# Designing a nanobody against an Ig-like virion protein

The target is a virion protein with an immunoglobulin-like fold, and the sequence used may be just one domain of it.

Target: MLRSSQRSLAVSLMTKHQKLQNPEESPSSVEVDKATITLKVGETSTITASVLPVGASQEVTFTSSNPPKAKANASGVVEGVAEGTANITVASKGSPSINKVVQVTVEAAD

Starting nanobody: QVQLQESGGGLVQPGGSLRLSCAASGSTFPIVNRGWYRQAPGKQRELVAAISIFGRTEYADSVKGRFTISRDNAKNTVYLQMNSLKPEDTAVYYCTAPLPGSNIDYWGQGTQVTVSS

Structure prediction before any mutation:
């Protein structure tokens, strides 16, 4: 009972943006909302990522294979820089071998 | 301020069914993974079901084939359909919504499910 009461209180505090977690689960996969992106130079698109299982940390990194063509920021916003192609690797921060690659094609502006 | 509110718990006989709902309220609530965890007295909290931003589902082995998670993004609501309920399903059920790119989770206050004759 005491343990249940403490966890019930902690859950209420989490609805106010505080973290309460079971022992941290290890990431097993990363999913993304887009497997491919096509952009014009100067356009942006945001990659939304989820790390599975749901109890694993959702912290990820976004790494471009070719920043002169396409770059990504820490929030997953991809910008087309110059005509060409790049891969954005979306990786679990704590387990980088768990990742997903998004292929980006940048086209010239009309 | 985002809040998650579970509903649909209660007392049910073995073999019965319940459908849990978890509505998100507050400011704009982004599309994220959603999950259901449960905790029985004296046990650690365990994952029951999860649904990703693509609709990919995960289930604990103990509930596969009996429970179904689904989501309605227009209503910011996730559901857990629980069929063929067993006494060992008795627990407080919590819905969760991990914040993308973060180690912060939103959790509901929980809803009790009791499976008993």
């Amino acid at each position: 009972m005491l343990r249940s009461s403490q966890r019930s209180l902690a859950v209420s505090l989490m609805t106010k943006h505080q973290k309460l977690q079971n022992p941290e689960e290890s990431p097993s996969s990363v999913e993304v909302d887009k497997a491919t992106i096509t952009l014009k130079v100067g356009e942006t698109s945001t990659i939304t990522a989820s790390v599975l299982p749901v109890g694993a940390s959702q912290e990820v990194t976004f790494t471009s294979s070719n920043p002169p063509k396409a770059k990504a920021n820490a929030s997953g916003v991809v910008e087309g820089v110059a005509e060409g192609t790049a891969n954005i690797t979306v990786a679990s921060k704590g387990s980088p071998s768990i990742n997903k690659v998004v292929q980006v094609t940048v086209e010239a502006a009309d | 301020q985002v809040q998650l509110q579970e509903s649909g718990g209660g007392l049910v006989q073995p073999g019965g069914s319940l459908r849990l709902s978890c509505a998100a309220s507050g400011s704009t609530f982004p599309i994220v993974n959603r999950g259901w965890y449960r905790q029985a007295p004296g046990k650690q909290r365990e994952l029951v079901a999860a649904i990703s931003i693509f609709g990919r589902t995960e289930y604990a082995d103990s509930v596969k084939g009996r429970f179904t998670i689904s989501r309605d993004n227009a209503k910011n609501t996730v559901y857990l359909q629980m069929n063929s309920l067993k006494p060992e399903d008795t627990a407080v059920y919590y819905c969760t919504a991990p914040l993308p790119g973060s180690n912060i989770d939103y959790w509901g206050q929980g809803t009790q499910v009791t499976v008993s004759s």

The site runs along target residues Glu31 to Asp33 and Thr48 to Gln58. At the start, the nanobody's CDR2 loop lies against the first stretch, CDR1 reaches target Ser50 and Val54, and CDR3 meets target Gln58. Numbering is sequential along each chain rather than by an antibody scheme.

Every structure and outcome here is a computational prediction, not a measurement. Each mutant carries replacements in the nanobody and is compared with the incumbent, the best design so far.

## Mutant 1

What follows from Asn33 to Phe, Ser52 to Arg and Pro98 to His?

Result: The mutant scores below the incumbent. Asn33 hydrogen-bonds to target Ser50 and Val51, Ser52 to target Glu31, and Pro98 rests on target Val54 and Gln58. With all three enlarged, the nanobody cannot be placed reliably, perhaps because of crowding.

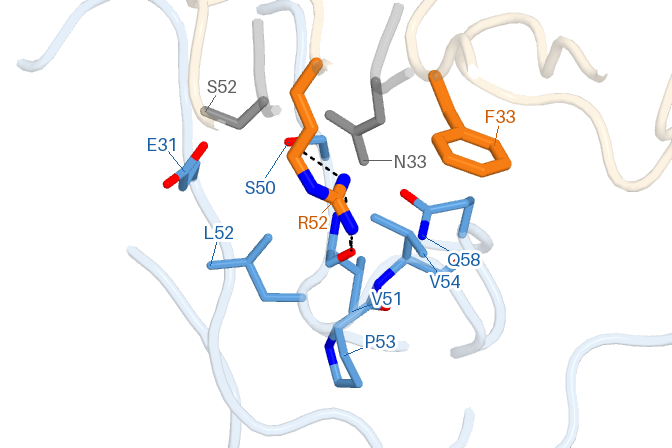
Ser52 to Arg and Asn33 to Phe near target Glu31, Ser50 and Val54, with old side chains gray, new ones orange and target residues blue. These views use one predicted model apiece and draw its polar contacts as dashes; the text counts only contacts that most of the models share.

## Mutant 2

How do Asn33 to Asp and Asn103 to Gln fare?

Result: They score below the incumbent, and the binding mode is uncertain. Asp cannot donate the hydrogen bond that Asn33 makes to the target's Val51 backbone, a possible cause. Asn103 only grazes the target.

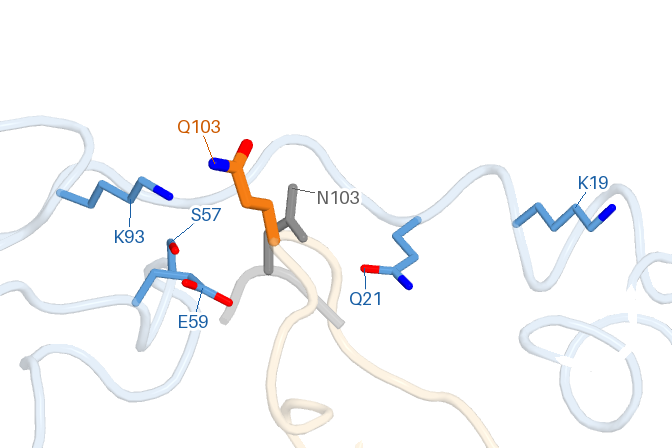
Asn103 to Gln near target Gln21, Ser57 and Glu59.

## Mutant 3

Do Glu58 to Tyr, Asn103 to Leu and Tyr106 to Asp help?

Result: This combination scores below the incumbent. Only Glu58 has substantial contacts to lose, with target Leu52 and Pro53, but without a dependable model of the complex the cause stays open.

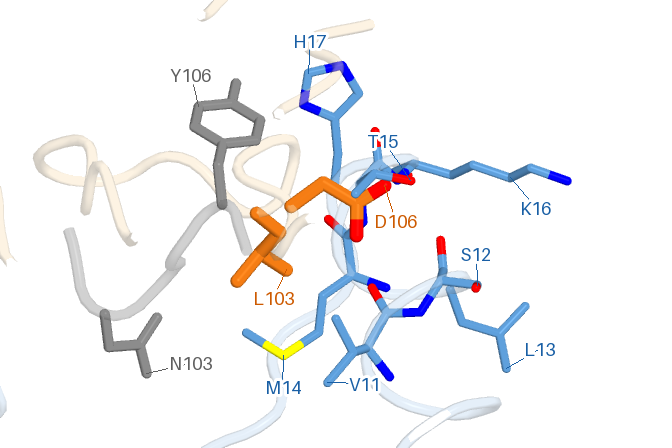
Asn103 to Leu and Tyr106 to Asp, laid onto the earlier pose, with target Val11 to His17.

## Mutant 4

What about Ile31 to Val, Ser52 to Thr and Ser102 to Lys?

Result: The score falls below the incumbent's, again with no trustworthy pose. Thr could in principle keep Ser52's bond to target Glu31, and Ser102 binds target Gln58 through its backbone, so the contacts offer no clear explanation.

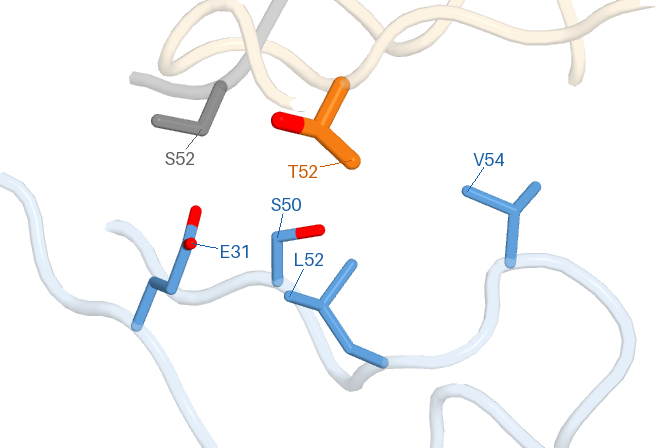
Ser52 to Thr near target Glu31, Ser50, Leu52 and Val54.

## Mutant 5

What do Pro98 to Arg and Gly101 to Leu do?

Result: The pair scores far above the incumbent and takes its place. Where Pro98 only packed, Arg donates hydrogen bonds to the backbone of target Gly55 and Ala56. Leu101 keeps glycine's backbone bond to target Gln58 and adds a nonpolar side chain against target Phe62 and Ser75. Either or both may drive the gain.

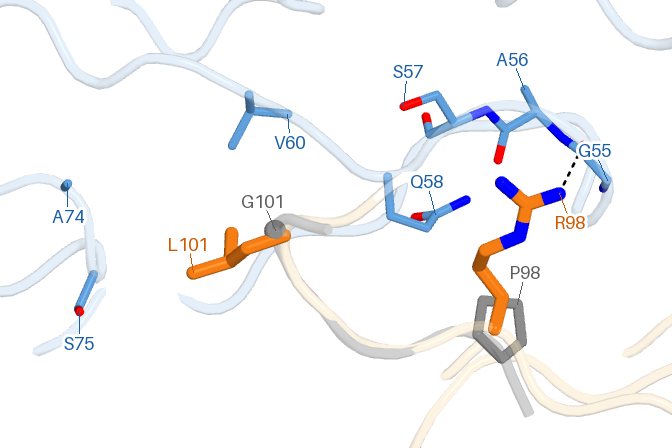
Pro98 to Arg and Gly101 to Leu near target Gly55, Ala56, Gln58 and Ser75.

## Mutant 6

How do Ser52 to Arg and Leu101 to Ile compare?

Result: Together they score far below the incumbent. Ser52 touches the target lightly, whereas Arg bonds to target Ser50 and Val51. Ile101 keeps target Phe62 but trades Ser75 for Val60. The nanobody shifts, suggesting that these new contacts cost it a better overall fit.

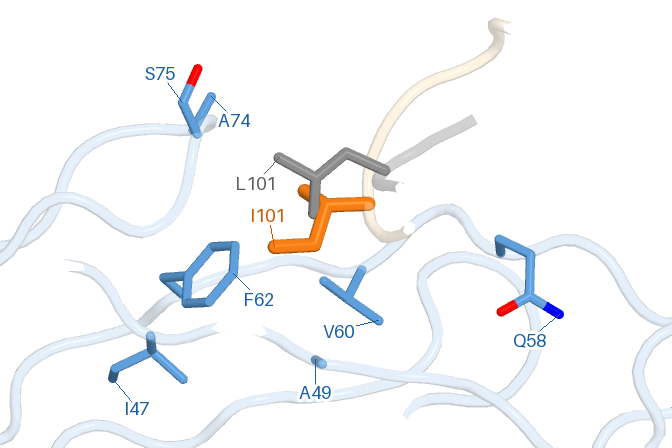
Leu101 to Ile near target Val60, Phe62 and Ser75.

## Mutant 7

What comes of Arg34 to Ser, Arg98 to His and Asn103 to Leu?

Result: This mutant scores below the incumbent. His98 bonds to the target backbone at Val54 instead of Gly55 and Ala56, and Leu103 loses Asn's packing on target Ser57. Position 34 stays marginal. The pose moves and Leu101 loses its backbone bond, so CDR3 may be less well anchored.

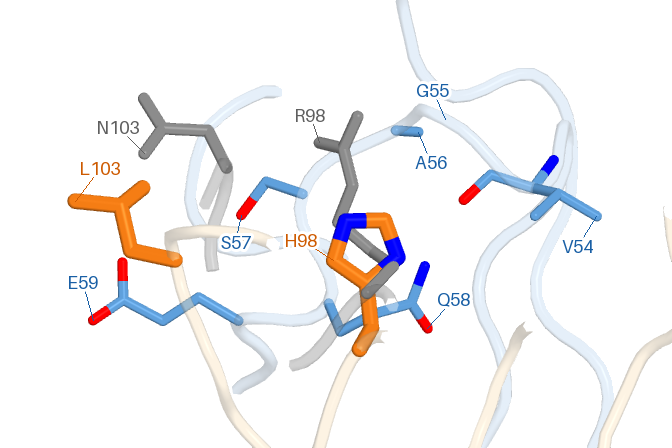
Arg98 to His and Asn103 to Leu near target Val54 to Glu59, with the old binder laid onto the new pose.

## Mutant 8

What is the effect of Ile53 to Asp, Glu58 to Asp and Arg98 to Phe?

Result: The score drops far below the incumbent's, and no convincing complex emerges. Phe cannot make Arg98's hydrogen bonds, Asp53 puts charge where Ile packed on target Ser50, and the shorter Asp58 may not reach target Pro53 and Val54.

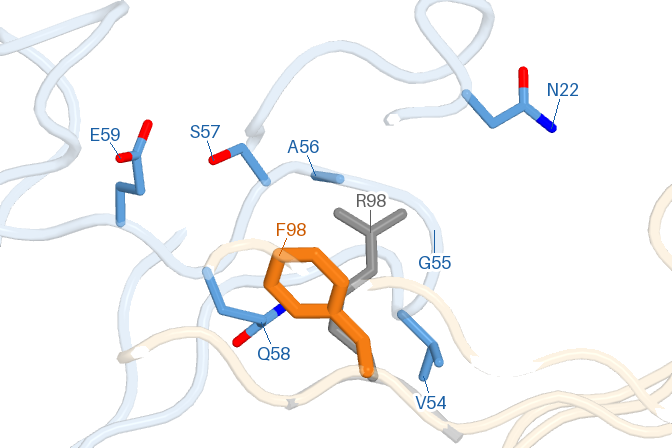
Arg98 to Phe, laid onto the earlier pose, near target Gly55, Ala56 and Gln58.

## Mutant 9

Where do Ile53 to Val, Phe54 to Tyr and Asn103 to Ser lead?

Result: They score far below the incumbent. Val53 loosens contact with target Ser50. Tyr54 still covers target Glu31 to Asp33 but gives up Thr48 and Ser50, while Ser103 only skims the surface. As the nanobody shifts, its Glu58 also lets go, so weakened CDR2 packing is a plausible cause.

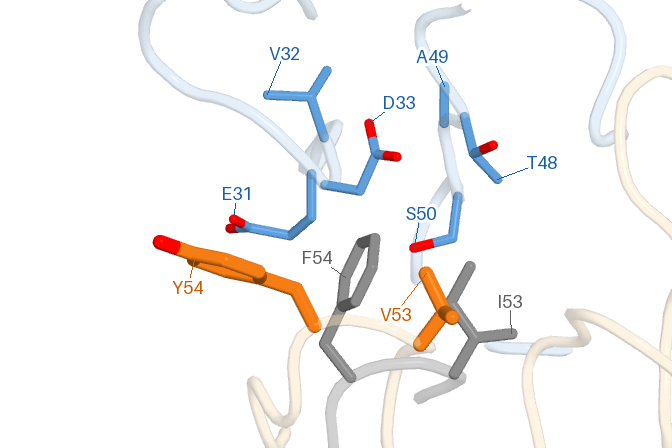
Phe54 to Tyr and Ile53 to Val near target Glu31 to Asp33, Thr48 and Ser50.

## Mutant 10

How does the design respond to Glu58 to Val, Arg98 to Val and Leu101 to Asn?

Result: It scores below the incumbent. Neither valine can make its predecessor's side-chain bonds to the target backbone at Val54 to Ala56. Asn101 bonds to the backbone of target Val60 and Ala74 but abandons Phe62. In the altered pose, these polar contacts apparently fail to compensate.

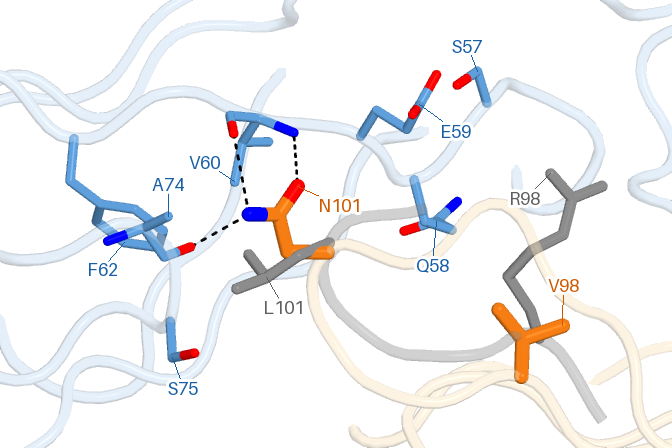
Leu101 to Asn and Arg98 to Val near target Gln58, Val60, Phe62 and Ala74.

## Mutant 11

What happens with Arg56 to Tyr and Tyr106 to Gly?

Result: The pair scores below the incumbent. Tyr56 keeps the packing on target Leu52 but loses the salt bridge to Glu31, and Gly106 gives up target Gln18. The nanobody's Glu58 also ends up near target Glu25, a likely repulsion.

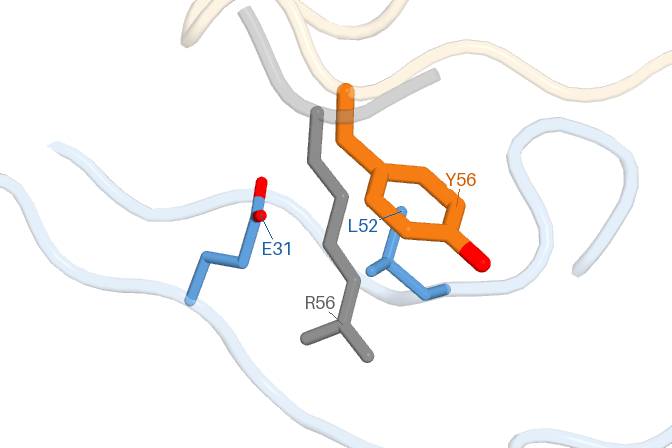
Arg56 to Tyr near target Glu31 and Leu52.

## Mutant 12

How do Ser52 to Asn, Arg56 to Thr and Asn103 to Ser perform?

Result: The mutant scores above the incumbent and succeeds it. Asn52 turns a glancing contact into hydrogen bonds with target Glu31 and Ser50. Thr56 exchanges the salt bridge for a hydrogen bond to that same glutamate, suggesting that neutral donors can serve it well. Ser103 packs on target Glu59 instead of Ser57.

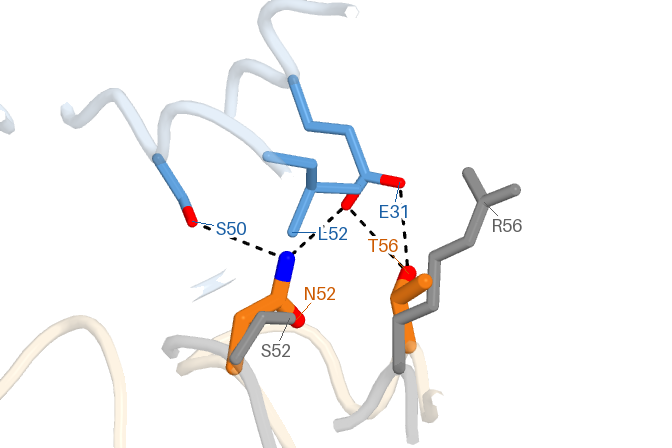
Ser52 to Asn and Arg56 to Thr near target Glu31, Ser50 and Leu52.

## Mutant 13

What do Asn33 to Leu, Leu99 to Val and Asp105 to Ala bring?

Result: These score above the incumbent and are carried forward. Leu33 sheds Asn's hydrogen bonds and packs on target Leu52 and Val54, and the nanobody's Tyr37 also settles on that valine. Covering this nonpolar patch may outweigh the lost bonds. Positions 99 and 105 remain peripheral, though they could contribute.

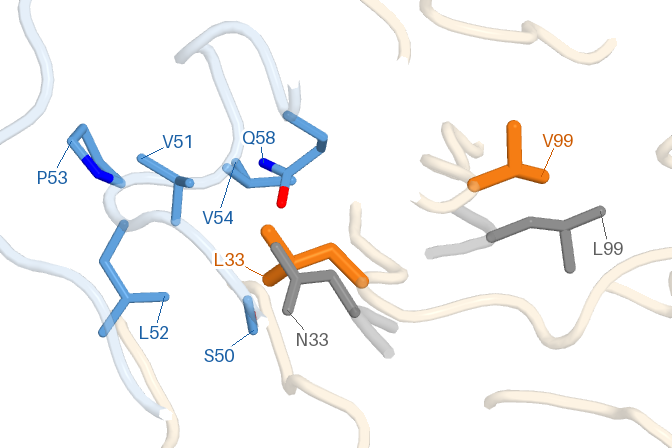
Asn33 to Leu and Leu99 to Val near target Ser50 to Val54 and Gln58.

## Mutant 14

Do Phe29 to Leu, Arg34 to Met and Pro100 to Ala matter?

Result: The mutant scores above the incumbent and replaces it. Direct contacts do not explain why: positions 29 and 34 have no consistent partner, and 100 merely brushes target Gln58. The effect may be indirect, since Leu47 now packs on target Val54 and Arg98 forms a salt bridge with target Glu24.

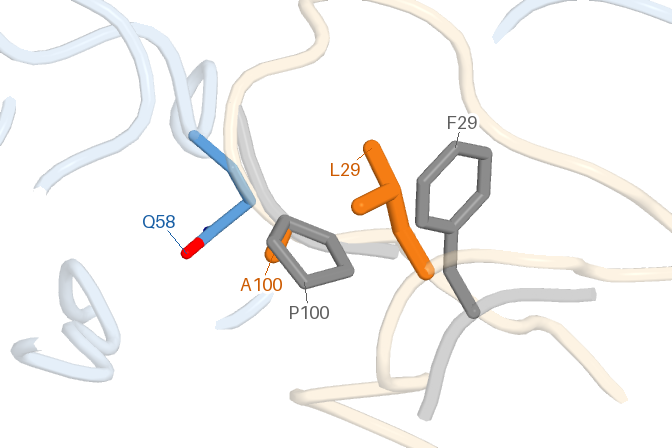
Pro100 to Ala and Phe29 to Leu, with target Gln58.

## Mutant 15

What follows from Asn52 to Arg, Phe54 to Leu and Thr56 to Asn?

Result: The trio scores far below the incumbent. Arg52 leaves target Glu31 and Ser50 for the backbone of Val51 and Pro53. Leu54 retains only target Asp33 from the ring's broad footprint, while Asn56 still bonds to target Glu31. The pose shifts, as with Arg52 in mutant 6, hinting that arginine is too long here.

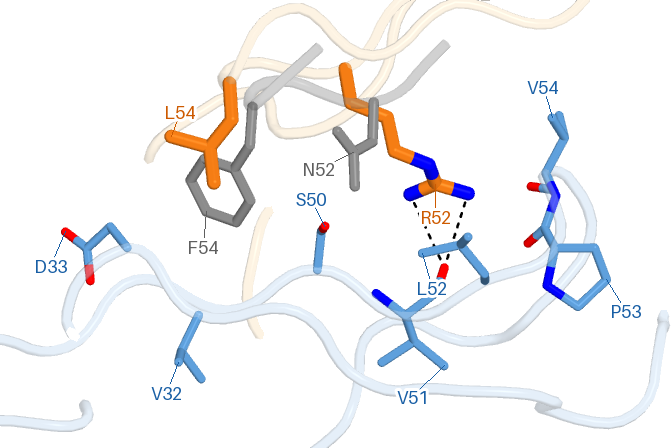
Asn52 to Arg and Phe54 to Leu near target Asp33 and Ser50 to Pro53.

## Mutant 16

How do Leu33 to Gly, Phe54 to Asp and Leu101 to Val fare?

Result: They score far below the incumbent. Gly33 largely uncovers target Val54, Val101 keeps target Phe62 but not Ser75, and Asp54 loses the ring's packing while bringing negative charge near target Glu31. The nanobody moves, probably because several nonpolar contacts shrink at once.

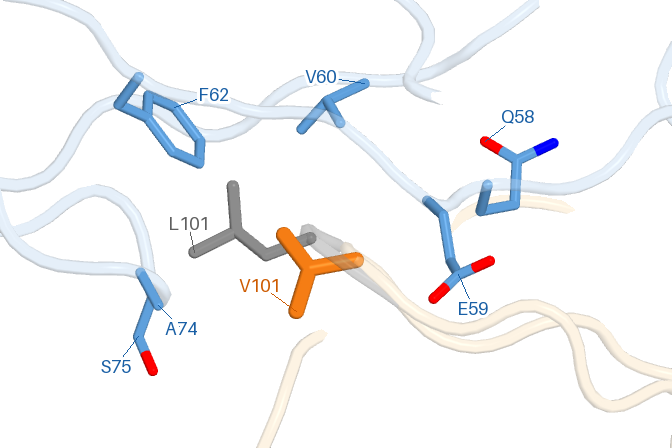
Leu101 to Val near target Gln58, Phe62 and Ser75.

## Mutant 17

What do Phe54 to Pro, Glu58 to Leu and Ser103 to Pro do?

Result: The score lands far below the incumbent's. Pro54 scarcely reaches target Val32 and Asp33, and Leu58 loses both the packing on target Pro53 and the bond to Val54. Pro103 still packs on target Glu59, so the CDR2 replacements are the likelier cause.

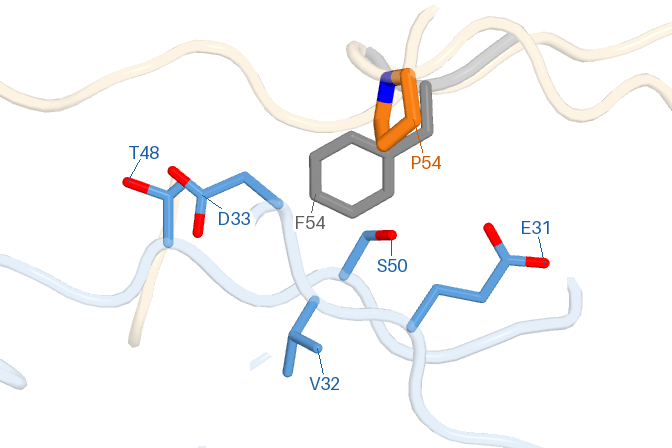
Phe54 to Pro near target Glu31 to Asp33, Thr48 and Ser50.

## What this target wants

The best design is mutant 14, which also carries the replacements of mutants 5, 12 and 13. It scores far above the start, with a confidently predicted interface.

Final nanobody: QVQLQESGGGLVQPGGSLRLSCAASGSTLPIVLMGWYRQAPGKQRELVAAINIFGTTEYADSVKGRFTISRDNAKNTVYLQMNSLKPEDTAVYYCTARVALSSIAYWGQGTQVTVSS

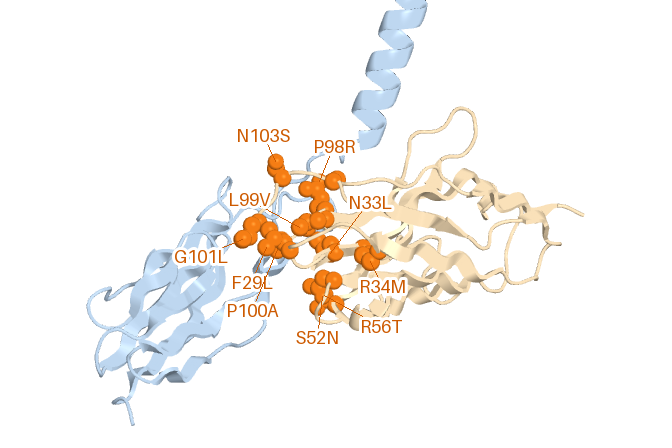
The whole final complex, with the target pale blue, the nanobody pale orange and side chains that differ from the start as orange spheres.

Replacements always came in groups, so individual preferences are inferences. The predictions favor a nonpolar cover for target Val54, supplied by the nanobody's Leu33, Tyr37, Leu47 and Ala50. In CDR2 they favor Phe54 spread across target Glu31 to Asp33, Thr48 and Ser50, compact hydrogen-bond donors at 52 and 56 for target Glu31, and Glu58 beside target Pro53 and Val54.

In CDR3 they favor Arg98, a long, positive donor that reaches target Glu24 and the backbone of Val54 to Ala56, and Leu101 against target Phe62 and Ser75. Positions 101 and 102 hold target Gln58 through backbone bonds.

The predictions argue against arginine at 52, shrinking the side chains at 54 or 101, and giving up Glu58 or Arg98. They also give little support to new hydrogen bonds that come at the cost of established packing and a displaced nanobody.